Student: The target is an archaeal SWIM-type domain-containing protein: MRKGYTQIVLKEEEAKRIEQFIKSDKRFEGRTFSNAAKTILLEYIEYHDYLRRYGPFLKFIGAEGNLIFIYDHFIDRIVEVEVHDRMLYCRYHGNSECAHIGFCFAVPELYRVFNEKGFKQPKRIVEDEK

The starting antibody Fv has a heavy chain (HC) and a light chain (LC), each numbered sequentially: VH: QVQLQQSGPGLVKPSGTLSLTCAVSGAPINPLYKYSWVRQSPGRGLEWIGGILIGISIRYSPSLKSRVTMSVDQPKNQFSLHLTSVTAADTAVYYCAREREEDDYWGQGTLVTVSS VL: DIQLTQSPSSLSVSVGDRVTITCRASQAVGYGVAWYQQKPGKAPKLLLYATSNLGSGVPSRFSGSGSGTDFTLTISSLQPEDFATYYCQHHSKYSFFGGGTKVEIK

The predicted pose of the binder on its target:
């Protein structure tokens, strides 16, 4: 084993399932299985670290039209996030950089809305430099 | 147009119960909006009484919590305030409101006087 | 509990003046404050939310700023319809209002 590297072992059926997901997602086109799988795991960690930090205080309520509704326990209000082409805008904060925006990207129920509005998957912080 | 119309008695005896109703027209009551009561008196200014997010939360002012109840009647498209054991300190103009981030709608206000 | 202290309690001003009203919280408020306008005999009306965002239909001469404990409402050029009382408000689990600032004609 090369220094600074480690391995994970997958059952054949597990690897097939991951591979099917990777092949269905255009952003992994041309990427090796190891590179894509690593990206998925690190991306999951980034979003769930964000969710763990803010998730106890925020709850996805629903979406209607181009609006996403989030209950914010800290202020006891429904916050509205506007969905634009490749941009989210928080009506409460008046910007695209607040905790409500970040929370939306951790809500699986919104992935279809994001795909329909042309959102690219977030760039990975750590990329494989093969 | 969304409009909020308040109703209820303007005179309440000490130790009695203050009861007000807010009827919403132009839109159905739903959980995306906060339905609130606020009162205003010369000695205390604007004072939030409480608010309801239907199916999510009911919050009451800590100073009034032991005496206040709020409710929603969705079939009648109304929400209500009840304040028990009233004293002269509860004399105020009472407002109902429907709150959304960039918009708010308020009732016309009801002066409630607590007097014998 | 958070107390909001507005200053001044009243202002005597002329049409066209720049008006500044302050709201000070007893402890830091991370989500900022809202501002309301109230004319005699009428319900309050939302002007600003989350410190600096204009409410629906609110003219751009109204602006807000601040962070932490100190917040400001500014009217860049007072109009005749702006003579009113102004309140700041903070939302948390509960809601709290400032004592109000009356803006009246000089």
């Amino acid at each position: 084993m090369r220094k600074g590297y480690t391995q994970i072992v997958l059952k054949e059926e597990e690897a097939k399932r991951i591979e099917q997901f990777i092949k269905s997602d255009k952003r992994f086109e041309g990427r090796t299985f190891s590179n894509a799988a690593k990206t998925i795991l690190l991306e999951y960690i980034e979003y769930h670290d964000y969710l763990r930090r803010y998730g106890p205080f925020l709850k996805f309520i629903g979406a209607e039209g181009n609006l996403i509704f989030i209950y914010d326990h800290f202020i006891d209000r429904i916050v509205e996030v506007e969905v634009h082409d490749r941009m989210l805008y928080c009506r409460y904060h008046g910007n695209s950089e607040c905790a409500h925006i970040g929370f939306c990207f951790a809500v699986p129920e919104l992935y279809r809305v994001f795909n329909e509005k042309g959102f690219k998957q977030p760039k990975r912080i750590v990329e494989d430099e093969k | 147009q969304v409009q909020l119309q308040q109703s209820g008695p303007g005179l309440v005896k000490p130790s009695g119960t203050l009861s007000l109703t807010c009827a919403v027209s132009g839109a159905p009551i739903n959980p995306l909006y906060k339905y609130s009561w606020v009162r205003q008196s010369p000695g205390r200014g604007l004072e939030w009484i409480g608010g309801i997010l239907i199916g999510i939360s009911i919050r009451y002012s800590p100073s009034l919590k032991s005496r206040v109840t709020m409710s929603v009647d969705q079939p009648k498209n109304q929400f209500s305030l009840h304040l028990t054991s009233v004293t002269a300190a509860d004399t105020a103009v009472y407002y109902c409101a429907r709150e959304r981030e960039e918009d708010d709608y308020w009732g016309q206000g009801t002066l409630v006087t607590v007097s014998s | 509990d958070i107390q909001l202290t507005q200053s001044p309690s009243s202002l005597s001003v002329s049409v066209g003046d720049r008006v500044t009203i302050t709201c000070r919280a007893s402890q830091a408020v991370g989500y900022g404050v809202a501002w309301y306008q109230q004319k005699p005999g009428k319900a309050p009306k939302l002007l600003l939310y989350a410190t600096s965002n204009l409410g629906s239909g609110v003219p751009s001469r109204f602006s807000g700023s601040g962070s932490g404990t100190d917040f400001t409402l500014t009217i860049s050029s007072l109009q005749p319809e702006d003579f009113a009382t102004y309140y700041c408000q903070h939302h948390s689990k509960y809601s709290f209002f400032g004592g109000g600032t009356k803006v009246e004609i000089k």

All structures and outcomes here are computed predictions, untested by experiment.

What happens with HC I56A and LC H91K together?

Tutor: Computed binding goes down, so the starting design remains the baseline. There, HC I56 in CDR-H2 rests against target Y71, while LC H91 in CDR-L3 touches and hydrogen-bonds to target R77. The mutant cannot be placed reliably. Alanine may give up useful packing and lysine may repel the arginine, but the effects cannot be separated.

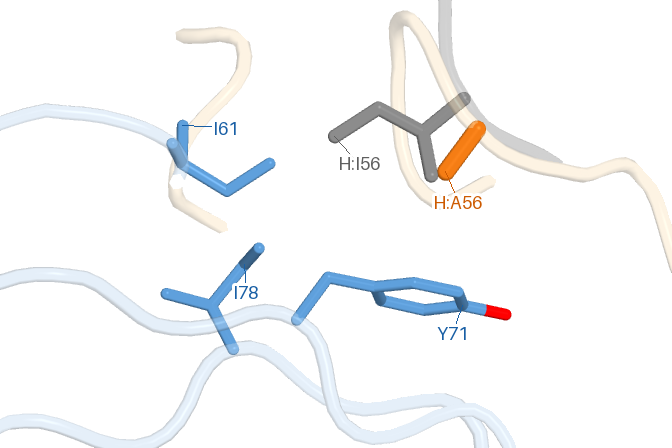
HC I56A is overlaid on the earlier design's pose, with the old side chain gray, the new one orange and target I61, Y71 and I78 blue. Each close-up shows one of several predicted models, with close polar atoms joined by dashes; the discussion ignores those that don't recur across predictions.

Student: What about HC P31W, in CDR-H1?

Tutor: Predicted binding is essentially unchanged, and the baseline keeps proline. Proline only grazes target I78, whereas tryptophan lies against target I61, F69 and I78. HC I56 also reaches target I78, but HC E101 loses its packing with target E80. The extra hydrophobic contact brings no net benefit.

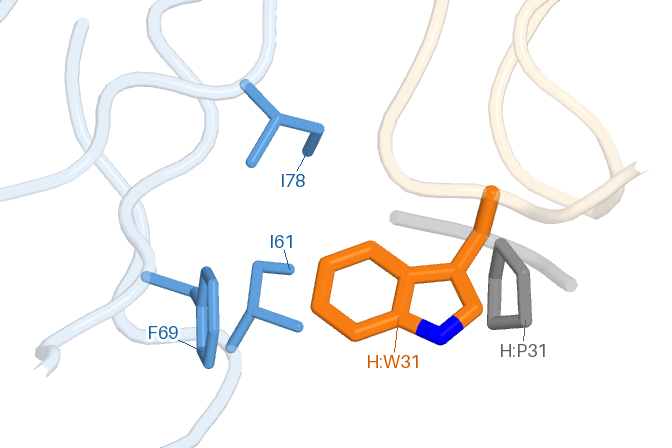
HC P31W is shown with target I61, F69 and I78.

Student: How does the mutant with HC L53I and HC E101N fare?

Tutor: It gives a predicted gain and becomes the baseline. In CDR-H2, isoleucine keeps leucine's contacts with target Y71 and R77 and adds D76 and I78. In CDR-H3, asparagine still meets target R91 and Y92, though it lacks glutamate's packing with V79 and E80 and its hydrogen bonds to the target backbone. The branched isoleucine may fit better, or removing a negative charge beside target E80 may help; neither is tested alone.

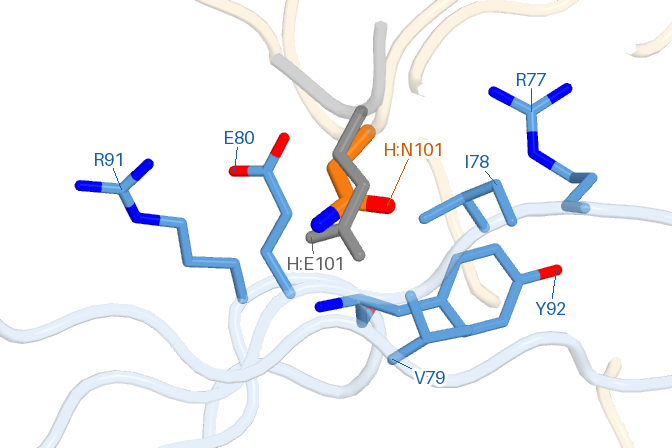
HC E101N is shown with target V79, E80, R91 and Y92.

Student: And HC N101K at that same CDR-H3 position?

Tutor: The predicted loss is large, so asparagine stays. It sits against target R91 and Y92, while the lysine mutant has no dependable bound arrangement. A long, positive side chain probably fits poorly so near target R91.

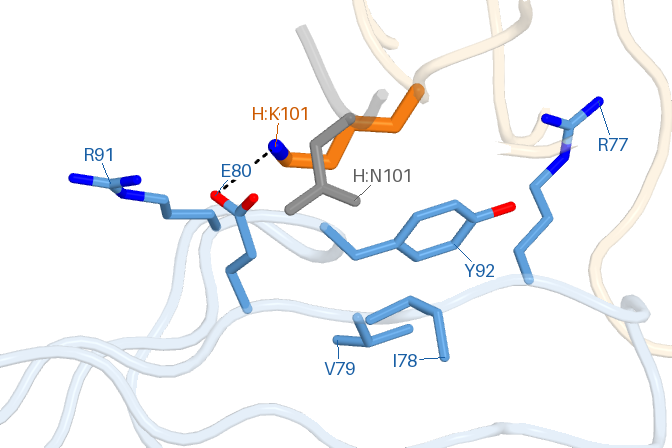
HC N101K appears with target R77, E80, R91 and Y92.

Student: What do HC E99S and LC H91F do?

Tutor: They are expected to hurt, and neither is kept. HC E99 in CDR-H3 forms a salt bridge with target R77, which serine hardly reaches. Phenylalanine at LC 91 preserves histidine's packing against target I75 and R77 but cannot supply its hydrogen bond. Both substitutions remove a polar partner from the same arginine, which suggests that packing alone does not satisfy it.

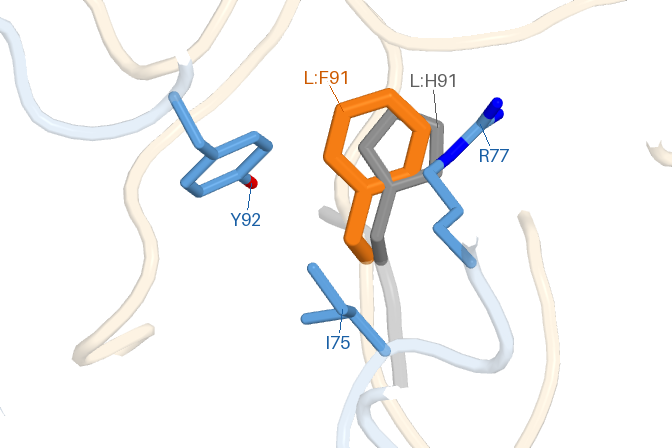
LC H91F is shown with target I75, R77 and Y92.

Student: What about HC R100K with HC N101D, both in CDR-H3?

Tutor: Computed binding drops, leaving the baseline as it is. Lysine retains arginine's salt bridge to target E80, with a hydrogen bond to the target I78 backbone replacing one to R77. Aspartate touches target Y92 but no longer R91, and LC Y31 loses its packing on target Y92. Restoring an acid near target E80 may be costly, though the lysine could also contribute.

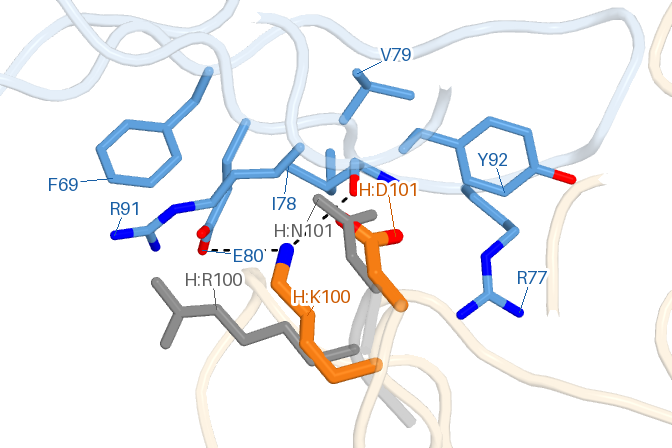
HC N101D and HC R100K appear with target R77, I78, E80, R91 and Y92.

Student: And HC S57R with HC R100F?

Tutor: This pair is expected to hurt badly and is dropped. In the baseline, HC S57 in CDR-H2 hydrogen-bonds to target D76, and HC R100 pairs with target E80. No reliable complex emerges for the mutant. Phenylalanine cannot form that salt bridge, and arginine may be too bulky for the serine's place despite the nearby acid.

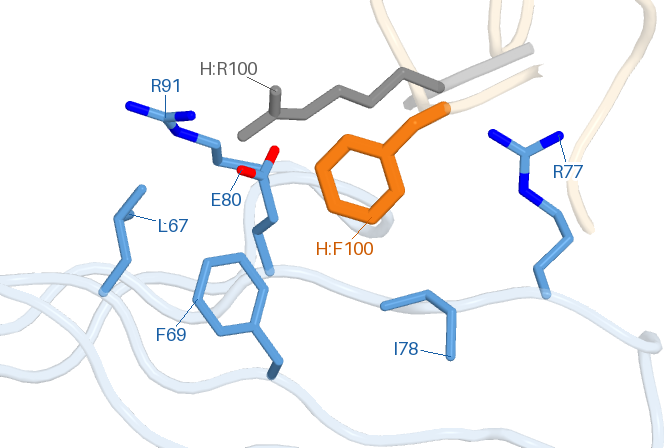
HC R100F is shown with target F69, R77, I78, E80 and R91.

Student: What does HC P31K do?

Tutor: Computed binding goes up, and lysine joins the baseline. Its own contacts explain little: proline skims target I78, and lysine only skims I61 and I78. Elsewhere, HC R100 gains packing on target F69 and I78 and is no longer close to the like-charged target R91. HC N101 trades packing on target Y92 for E80, and HC I53 loses target D76. The benefit may therefore be indirect. Simply removing proline seems insufficient, since tryptophan makes no difference.

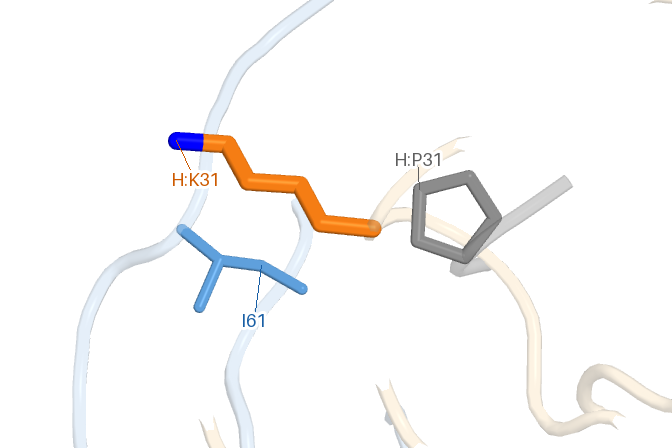
HC P31K is shown with target I61.

Student: How about combining HC K31P, HC I53L and HC R59K?

Tutor: That is a predicted loss, so the baseline holds. In CDR-H2, HC R59 hydrogen-bonds to target Y71 and H73 and leans on D76; lysine keeps only the D76 contact. Leucine touches target D76 in place of I78, and proline remains at the fringe. HC R100 also leaves target F69 and I78 and again lies near R91. Undoing earlier substitutions and losing arginine's hydrogen bonds could both matter.

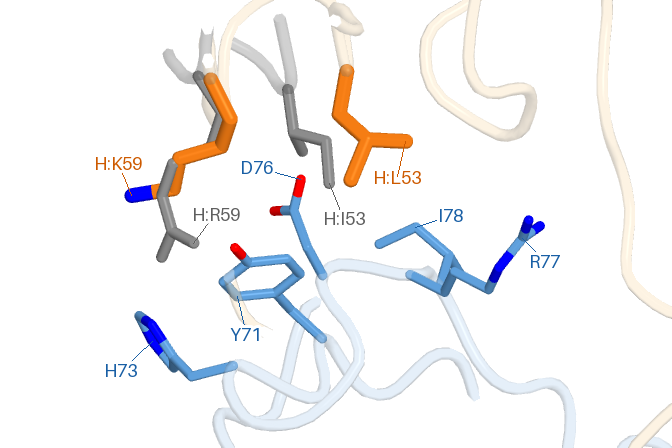
HC I53L and HC R59K appear with target Y71, H73, D76, R77 and I78.

Student: What happens with HC Y33F and HC I53R?

Tutor: Computed binding falls sharply, and both are discarded. HC Y33 in CDR-H1 only brushes target I78, while HC I53 nestles against target Y71, R77 and I78. The mutant's placement is uncertain. A positive charge in that partly hydrophobic spot beside target R77 is a plausible cause, but the missing tyrosine hydroxyl cannot be ruled out.

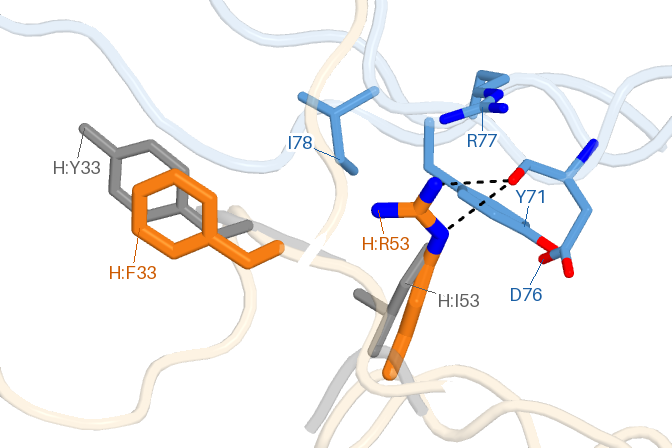
HC I53R and HC Y33F are shown with target Y71, D76, R77 and I78.

Student: And the mutant with HC G55A, HC S57F and HC E99Y?

Tutor: It brings a large predicted loss and is not carried forward. In the baseline, HC G55 in CDR-H2 scarcely meets target K59, HC S57 hydrogen-bonds to target D76, and HC E99 pairs with target R77. Without a trustworthy structure, the new contacts are unknown. The aromatic rings probably sacrifice those polar interactions and crowd the site, and replacing glycine could strain the loop.

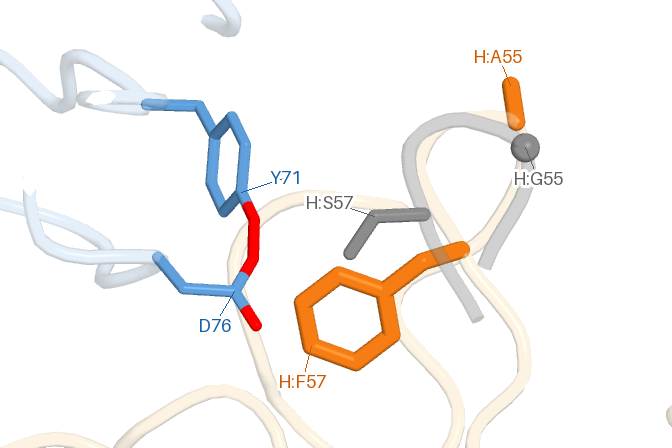
HC S57F and HC G55A appear with target Y71 and D76.

Student: What about HC E102S and HC D104E, in CDR-H3?

Tutor: They are expected to help, and both enter the baseline. Neither original residue touches the target steadily, nor does the new serine. Glutamate at HC 104, however, forms a salt bridge with target R77. Being a methylene longer than aspartate probably lets it reach, although the serine may contribute indirectly.

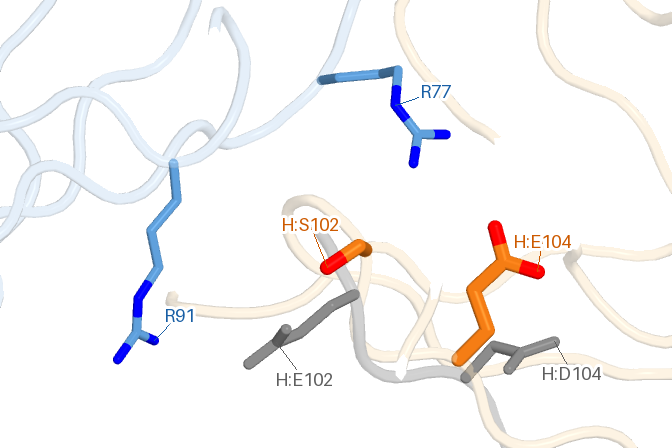
HC D104E and HC E102S are shown with target R77 and R91.

Student: How does HC I53Y compare?

Tutor: Computed binding stays about level, so isoleucine is retained. Tyrosine keeps the packing on target Y71 and I78, adds R77, and hydrogen-bonds to the I78 backbone. Meanwhile, HC K34 comes near the like-charged target R77, HC L32 loses target I61 and E64, and HC R100 loses target I78. The ring seems to fit at its neighbors' expense.

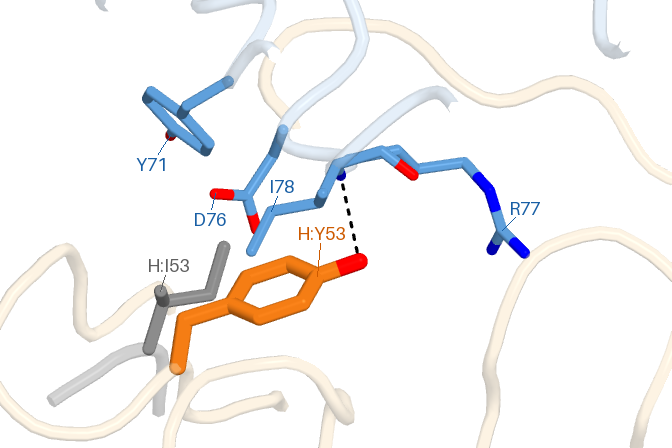
HC I53Y appears with target Y71, D76, R77 and I78.

Student: What do HC Y33N, HC I56F and LC K93N do together?

Tutor: A large loss is predicted, and the baseline is unchanged. Phenylalanine keeps isoleucine's contacts with target I61 and Y71 and adds K59. HC 33 and LC 93, in CDR-L3, make only glancing contact before and after. HC K31 and HC I53 gain some packing, while HC L32 loses target I61 and E64 and HC R100 loses target I78. Those same losses accompany the neutral HC I53Y, so the contacts do not explain a drop this big.

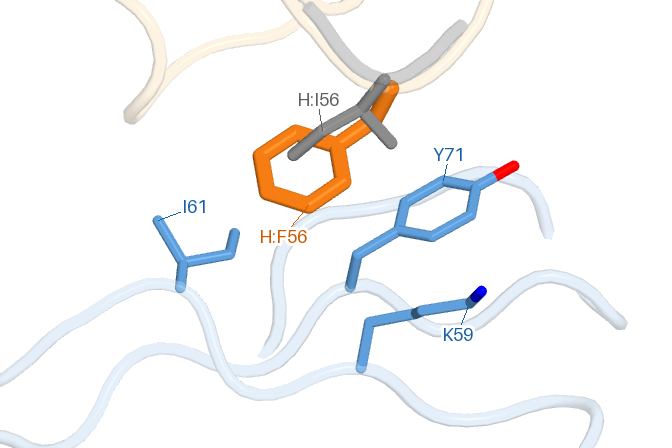
HC I56F is shown with target K59, I61 and Y71.

Student: And HC N30S with LC N53R and LC S92G?

Tutor: Computed binding rises, making this the baseline. In CDR-L2, LC N53 hydrogen-bonds to the backbone of target Y92; arginine instead bonds to the backbone of target R91 and lies against G94. HC 30 has no lasting target contact either way, and LC 92 still only brushes target F74, I75 and D76. Arginine's reach along the target loop is a plausible explanation, but its effect is not isolated.

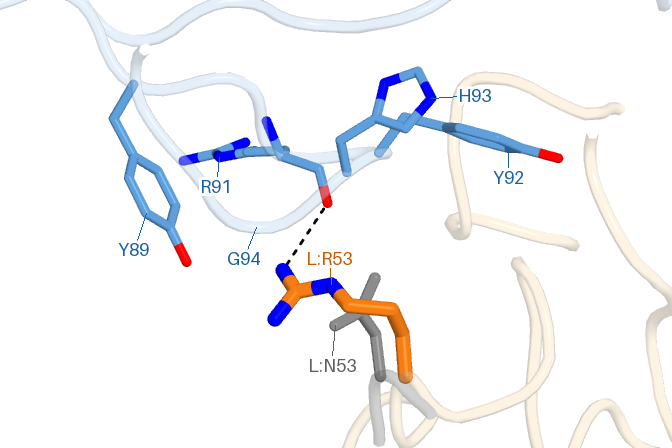
LC N53R appears with target R91, Y92, H93 and G94.

Student: Which design comes out best overall?

Tutor: This last baseline, with a large predicted gain over the start. It carries HC N30S, P31K, L53I, E101N, E102S and D104E, plus LC N53R and S92G: VH: QVQLQQSGPGLVKPSGTLSLTCAVSGAPISKLYKYSWVRQSPGRGLEWIGGIIIGISIRYSPSLKSRVTMSVDQPKNQFSLHLTSVTAADTAVYYCARERNSDEYWGQGTLVTVSS VL: DIQLTQSPSSLSVSVGDRVTITCRASQAVGYGVAWYQQKPGKAPKLLLYATSRLGSGVPSRFSGSGSGTDFTLTISSLQPEDFATYYCQHHGKYSFFGGGTKVEIK

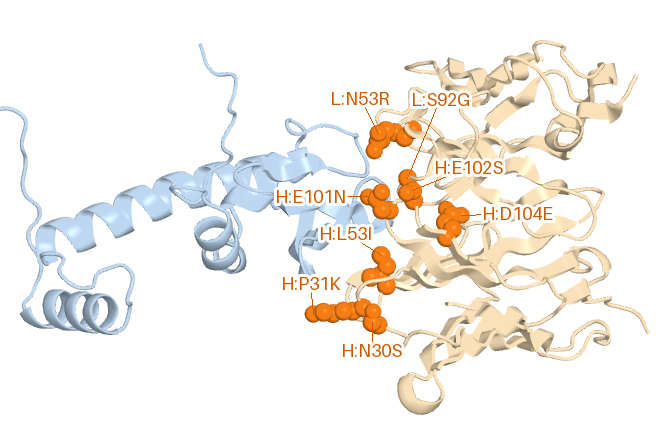
The whole final complex is shown with the target pale blue, the binder pale orange and the side chains that differ from the start as orange spheres.

Student: So what does this target want from a binder?

Tutor: The predictions favor complementary polar partners for target D76 and R77. HC K34 and the small HC S57 engage the aspartate, while the acids HC E99 and E104 and the hydrogen-bonding LC H91 surround the arginine. Nearby, HC R59 hydrogen-bonds to target Y71 and H73, and HC R100 pairs with target E80.

They also favor hydrophobic side chains at HC 32, 53 and 56 over target I61, F69, Y71 and I78, and neutral asparagine at HC 101 between target E80 and R91. LC Y31, Y49, A50 and R53 cover the target loops around F74 and Y92 with packing and hydrogen bonds. Lysine is preferred at HC 31, apparently for indirect reasons.

The clearest thing to avoid is lysine at HC 101. Combined substitutions also argue against bulk at HC 57, positive charge at HC 53 or LC 91, and removing the salt bridges at HC 99 and 100. Larger aromatic side chains at HC 31 or 53 add contact without improving predicted binding.